Biochemist: The target is a bacterial polymerase nucleotidyl transferase domain-containing protein.

Target sequence: MLTPEERTSLDLIRAELEALLAPRRPRLILFGSKARNEETPDSDTDVAIIVPGLDRTLRQKIIEIIVRIEVERVTPLSTLILDAEEFERLKRRERRLALDIEREGIPL

Starting nanobody, numbered sequentially like the target: ELQLVESGGGLVQAGGSLTVSCAASGDVSGIDVMGWSRQAPGKERELVAEIYDDGEINYADTVKGRFTISRDNAKNTLYLQMNSLKPEDTAMYYCAAFRQNRGGLFHFHWGQGTQVTVSG

Backbone model:
């Protein structure tokens, strides 16, 4: 499960992404070992950020937000930033990562 | 694994100049952004400057016009040229990188830091 520090970092990221993307909304999804309750003390916190209409400019702004928050809070997040249409395509093609997110992911 | 090692810190008088360096080694592929942060005693770490893979640069307002970030891709080395230094610039300076691995996941990597002390 997420630590209080990790939850705070993710809440801050979500809030800034929502402000950036309005009226579109990001989907933040915990996946990997922490979503499966199989984490060890060394486990990464894997988070997928699914963004409608993601382009290079928007991706850069999202990275700026993540970098700033991670610098301030020093939390070990592992993030995957995907366009919403691309995520749907990966699911239709049954790519393992996309299926894991869809089947085991916990919306944040 | 990506490793970041800072160097070049030291003691300098107010108004002086100093350049700190960060050597990147190991898995240097997929670095989307590199940057510098700093932490003064008893304060939270703050972002100082960042440079993106496409060359875009951002500075904290407190250092604009005084600090210059640059990157030598051939040497995998990040630089921070600090001019017109003030006592409030005293801090541990950390190199950071935001790297995308082969699976598409971004990870934040930190160096151990180099101390900059501005006297006077």
């Amino acid at each position: 499960m997420l630590t209080p520090e990790e939850r705070t970092s993710l809440d801050l990221i979500r809030a800034e992404l929502e402000a950036l993307l309005a009226p579109r909304r990001p989907r933040l999804i915990l996946f990997g070992s922490k979503a499966r309750n199989e984490e060890t003390p060394d486990s990464d916190t894997d988070v997928a950020i699914i963004v409608p209409g993601l382009d290079r400019t928007l991706r850069q702004k999202i990275i700026e937000i993540i970098v700033r928050i991670e610098v301030e809070r020093v939390t070990p997040l592992s993030t995957l930033i995907l366009d919403a249409e691309e995520f749907e395509r990966l699911k239709r093609r049954e790519r393992r990562l996309a299926l894991d997110i869809e089947r085991e992911g916990i919306p944040l | 694994e990506l490793q970041l090692v800072e160097s070049g810190g030291g003691l300098v008088q107010a108004g002086g100049s100093l350049t700190v360096s960060c050597a990147a080694s190991g898995d240097v592929s997929g670095i989307d952004v590199m940057g510098w942060s700093r932490q003064a005693p008893g304060k939270e770490r703050e972002l100082v400057a960042e440079i993106y893979d496409d060359g875009e640069i951002n500075y904290a307002d407190t250092v604009k016009g005084r600090f210059t970030i640059s990157r030598d891709n051939a040497k995998n080395t990040l630089y921070l040229q600090m001019n017109s230094l003030k006592p409030e610039d005293t801090a541990m300076y950390y190199c950071a990188a935001f790297r995308q691995n082969r699976g598409g996941l971004f990870h934040f990597h930190w160096g151990q830091g180099t101390q900059v002390t501005v006297s006077g």

Structural biologist: All the structures and binding changes here are computed predictions, not measurements.

Biochemist: Is the L105I+F106W variant a stronger or weaker binder than the starting design, our first reference?

Structural biologist: A far weaker one, by prediction. In the binder's CDR3 loop, L105 rests against target F31, T79 and L80, while F106 meets target R59, I63 and I81 and forms a backbone-to-backbone hydrogen bond with T79. The variant cannot be placed reliably, and neither mutation can be blamed alone.

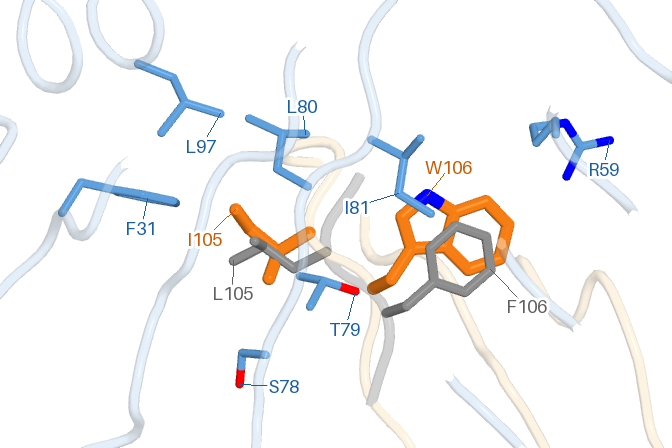
L105I+F106W near target F31, R59, T79, L80 and I81, with old side chains gray, new ones orange and target residues blue. In every panel, a dashed line is a polar contact in that particular model; the text counts only contacts that most of the models share.

Biochemist: Can you tell me whether L105R damages the interface?

Structural biologist: No, predicted binding holds, and the reference stays. Arginine keeps the contact with target F31 and trades those with T79 and L80 for a salt bridge to D46, which may offset the lost packing.

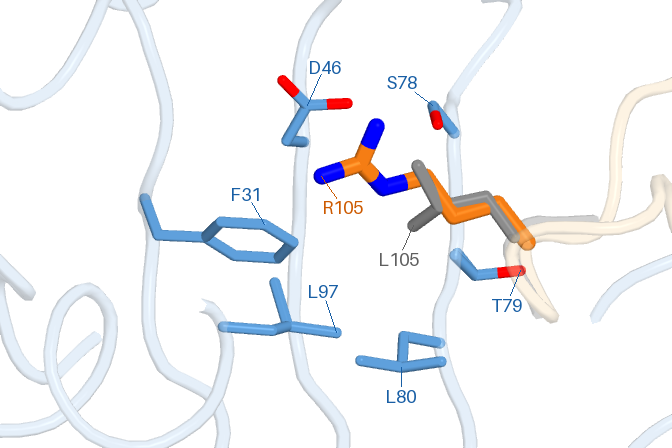
L105R beside target F31, D46, T79 and L80.

Biochemist: Does binding survive H107D intact?

Structural biologist: No, it is predicted to weaken. Binder H107 lies against target S78 and hydrogen-bonds to it. Aspartate is shorter and might be repelled by nearby target D44, but the variant gives no dependable structure to check that against.

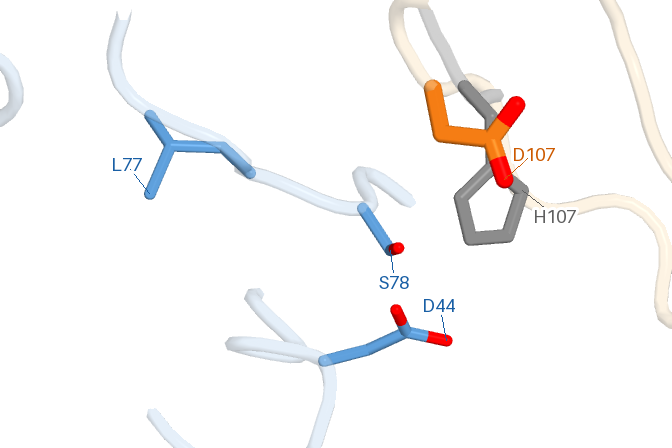
H107D near target D44, L77 and S78.

Biochemist: Does Y52F+L105F reduce affinity for the target?

Structural biologist: No, it raises predicted affinity and becomes the reference. In CDR2, F52 covers target Q60 and E64 as tyrosine does. Binder F105 keeps target F31 and L80 and meets S78 instead of T79, while framework L47 gains target R68. An aromatic partner may suit F31, but either mutation could be responsible.

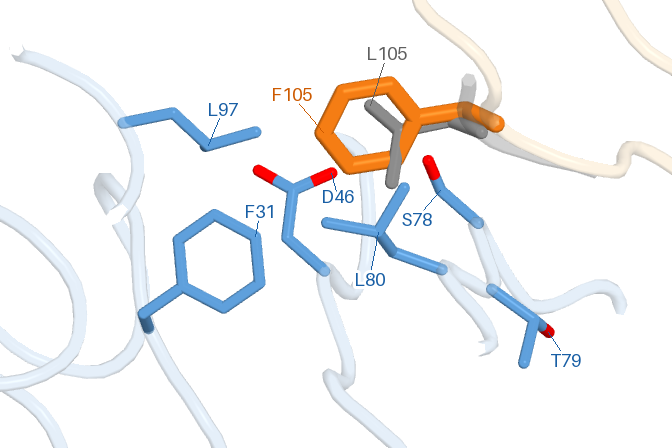
L105F among target F31, S78, T79 and L80.

Biochemist: Which describes F52I+F98V, stronger than the reference or weaker?

Structural biologist: Much weaker, as modelled. It removes the rings at binder 52, over target Q60 and E64, and at CDR3 position 98, against I63, I66 and V67 on the same target helix. Short, beta-branched replacements may fit poorly, though no trustworthy bound arrangement emerges.

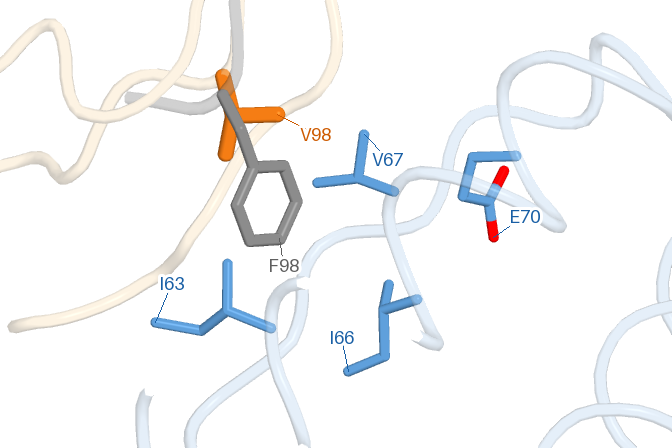
F98V facing target I63, I66 and V67.

Biochemist: Would E56Q+G104N damage the interface?

Structural biologist: Yes, predicted binding suffers. Binder E56 hydrogen-bonds to target Q60 but sits near the like charge of E64; glutamine bonds to E64 instead. Binder N104, like the glycine, only grazes target T79 and L80, and also brushes I81. These contacts don't explain the loss.

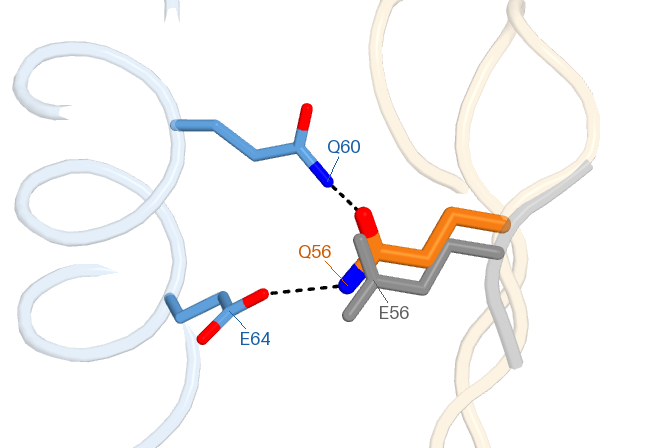
E56Q beside target Q60 and E64.

Biochemist: Does binding come through D54M+F98I intact?

Structural biologist: No, it is expected to weaken. Binder D54 lightly touches target R56 and Q60 in this reference, whereas methionine finds no lasting partner. Binder I98 keeps target V67 but loses I63 and I66. Those losses may outweigh a new backbone hydrogen bond from binder L47 to target E72.

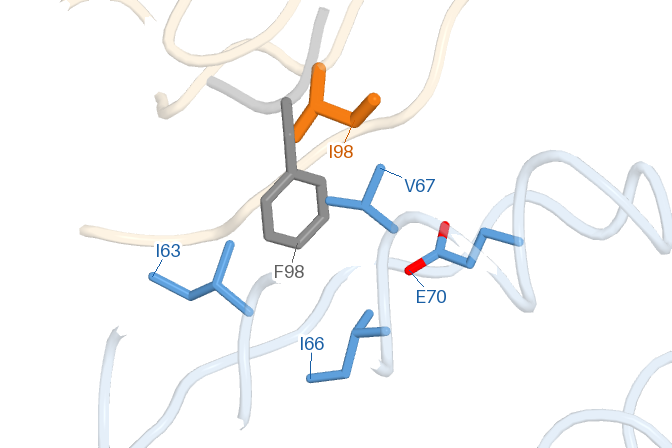
F98I near target I63, I66 and V67.

Biochemist: Does D53P+G104Y lower affinity?

Structural biologist: Yes, computed affinity falls. That is despite binder Y104 reaching target L80, L82 and L97, and binder F52 gaining target I63. Binder R45 also shifts from target V74 to V71, and binder E50 nears the like-charged target E64. Position 53 has no stable target contact either way. Adding proline or removing glycine could strain the binder's loops.

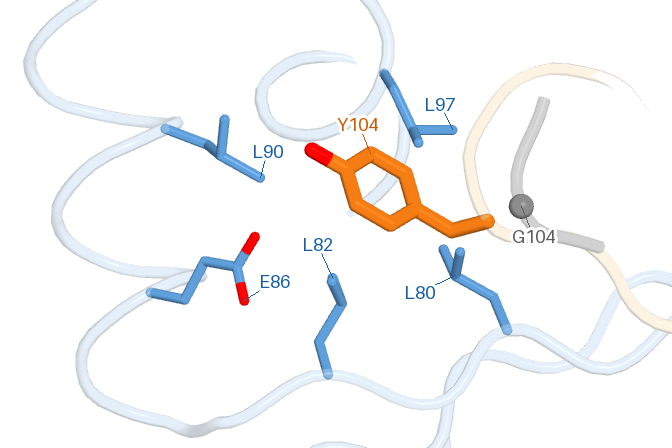
G104Y beside target L80, L82 and L97.

Biochemist: Is F52S+F105Y stronger or weaker than the reference?

Structural biologist: Weaker, in the prediction. Serine at binder 52 loses target E64 and only skims Q60, and binder E56 loses its hydrogen bond to that glutamine. Binder Y105 retains target F31 and L80 but not S78. Either mutation could contribute.

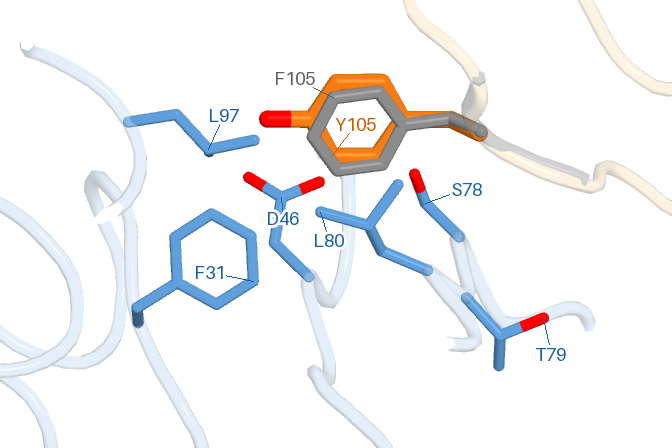
F105Y near target F31, S78 and L80.

Biochemist: Can you say whether F106L harms the interface?

Structural biologist: No, predicted binding benefits, making this the reference. Leucine keeps target I63 and the backbone bond with T79, while giving up R59 and I81. Binder L47 gains a backbone hydrogen bond to target E72, though binder E50 approaches target E64. The nanobody may simply settle better overall.

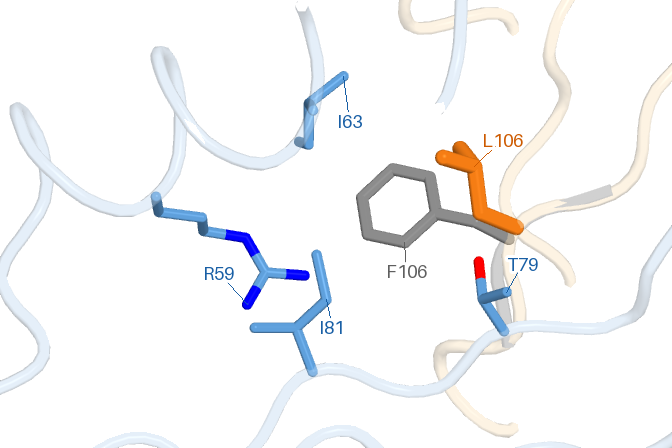
F106L among target R59, I63, T79 and I81.

Biochemist: Does binding survive F105Y on its own?

Structural biologist: No, modelled binding weakens sharply. Both rings contact target F31, S78 and L80. Binder L47 loses its bond to target E72, while binder D32 gains a salt bridge to target R59. The added hydroxyl may be awkward to accommodate, but the contacts don't account for so large a drop.

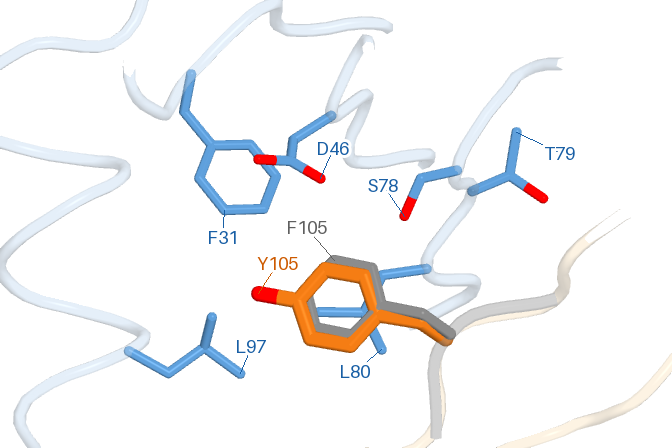
F105Y beside target F31, D46, S78 and L80.

Biochemist: Does F98L+F108L reduce affinity?

Structural biologist: No, predicted affinity rises greatly, and this becomes the reference. Binder 98 shifts from target V67, E70 and V71 to I63 and V67. Binder 108 keeps target E70 and V71 and releases P76, while D32 in CDR1 gains a salt bridge to target R59. Two leucines may nest against the helix better than two rings, though their effects can't be separated.

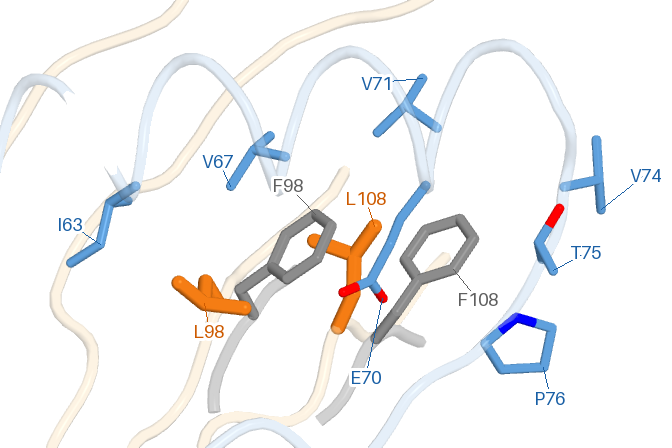
F98L+F108L along target I63, V67, E70 and V71.

Biochemist: Which better describes L106Y+H107N, stronger or weaker?

Structural biologist: Neither; it is predicted to bind equivalently, so the reference stands. Binder Y106 preserves the contacts with target I63 and I81 and the backbone bond with T79, and binder N107 still hydrogen-bonds to target S78. That seems sufficient, even though target R59 loses its links to binder D32 and Q100.

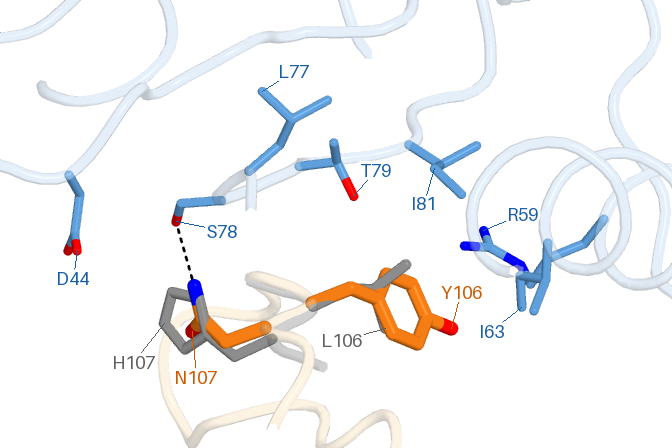
L106Y+H107N near target I63, S78, T79 and I81.

Biochemist: Would G104I damage the interface?

Structural biologist: Yes, predicted binding suffers badly. Glycine only brushes target T79 and L80, whereas isoleucine presses against L80 and L97, so extra contact doesn't help. The loop may need a backbone shape that glycine adopts easily, which would fit the asparagine and tyrosine variants too.

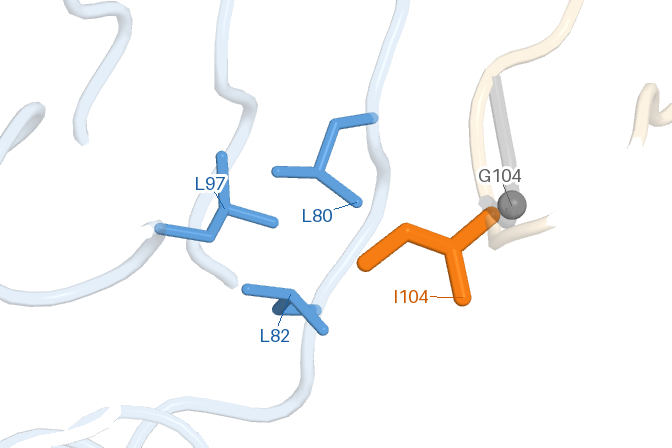
G104I beside target L80, L82 and L97.

Biochemist: Does binding stay intact with E56S+H107N?

Structural biologist: Yes, intact as modelled, and the reference is unchanged. Binder S56 keeps the hydrogen bond to target Q60 without putting a negative charge near E64. Binder N107 maintains the bond to target S78 and adds one to the L77 backbone. Both seem adequate polar substitutes.

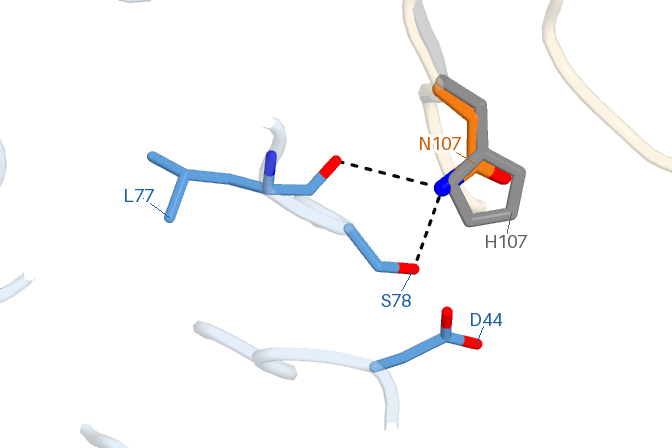
H107N near target D44, L77 and S78.

Biochemist: Does D32Q+F105L cost any affinity?

Structural biologist: No, computed affinity is about the same, so the reference stays. Binder Q32 replaces the salt bridge to target R59 with a hydrogen bond, while binder Q100 loses its own bond there. Binder L105 keeps target L80 but not F31, suggesting that the ring is dispensable in this setting.

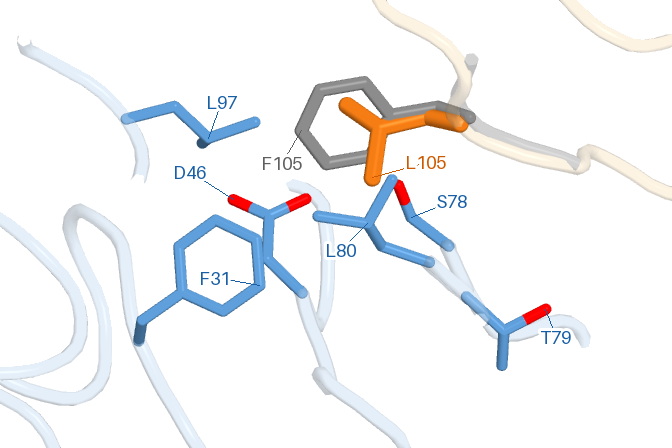
F105L beside target F31 and L80.

Biochemist: Is L98W a stronger binder than the reference, or a weaker one?

Structural biologist: A weaker one, by prediction. Tryptophan keeps target V67, exchanges I63 for V71 and hydrogen-bonds to E70. Meanwhile binder L108, L106 and Q100 lose target V71, I81 and R59, respectively. The bulky ring probably displaces its CDR3 neighbors.

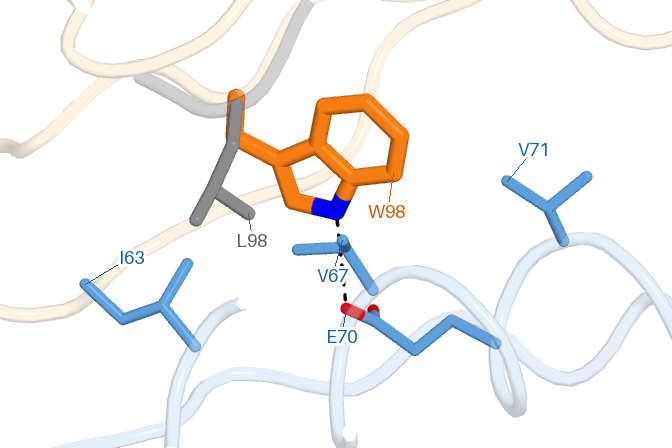
L98W facing target I63, V67, E70 and V71.

Biochemist: Which variant ranks best overall?

Structural biologist: The one carrying Y52F+F98L+L105F+F106L+F108L. It is predicted to bind far better than the start, with a confidently modelled interface.

Its sequence: ELQLVESGGGLVQAGGSLTVSCAASGDVSGIDVMGWSRQAPGKERELVAEIFDDGEINYADTVKGRFTISRDNAKNTLYLQMNSLKPEDTAMYYCAALRQNRGGFLHLHWGQGTQVTVSG

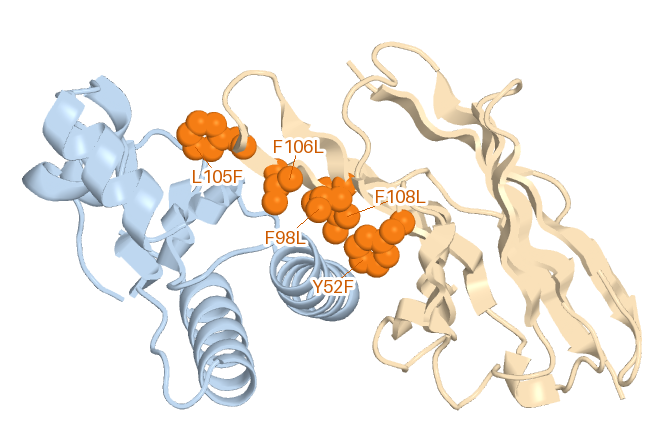
The whole final complex, with the target pale blue, the binder pale orange and side chains that differ from the start as orange spheres.

Biochemist: What does this target want from a binder?

Structural biologist: The predictions favor hydrophobic cover for the target helix bearing I63, V67 and V71: phenylalanine at binder 52 and leucines at 98 and 108. Framework R45, L47 and W110 extend that cover around target V71 and V74.

Along the target's S78 to I81 strand, they favor glycine at binder 104, phenylalanine or leucine at 105, leucine at 106 with its backbone paired to target T79, and a hydrogen-bonding histidine at 107. Asparagine at 107 is tolerated in both pairings, one with tyrosine at 106. At the polar edge, binder D32, D54, E56 and N58 meet target R59, R56, Q60 and E64, respectively, and neutral hydrogen-bonding residues can serve at 32 and 56.

In the binder, the predictions argue against replacing G104, and against tyrosine at 105, aspartate at 107 or tryptophan at 98. Losing the ring at 52 or putting a beta-branched residue at 98 also looks unfavorable, though that evidence comes only from paired mutations.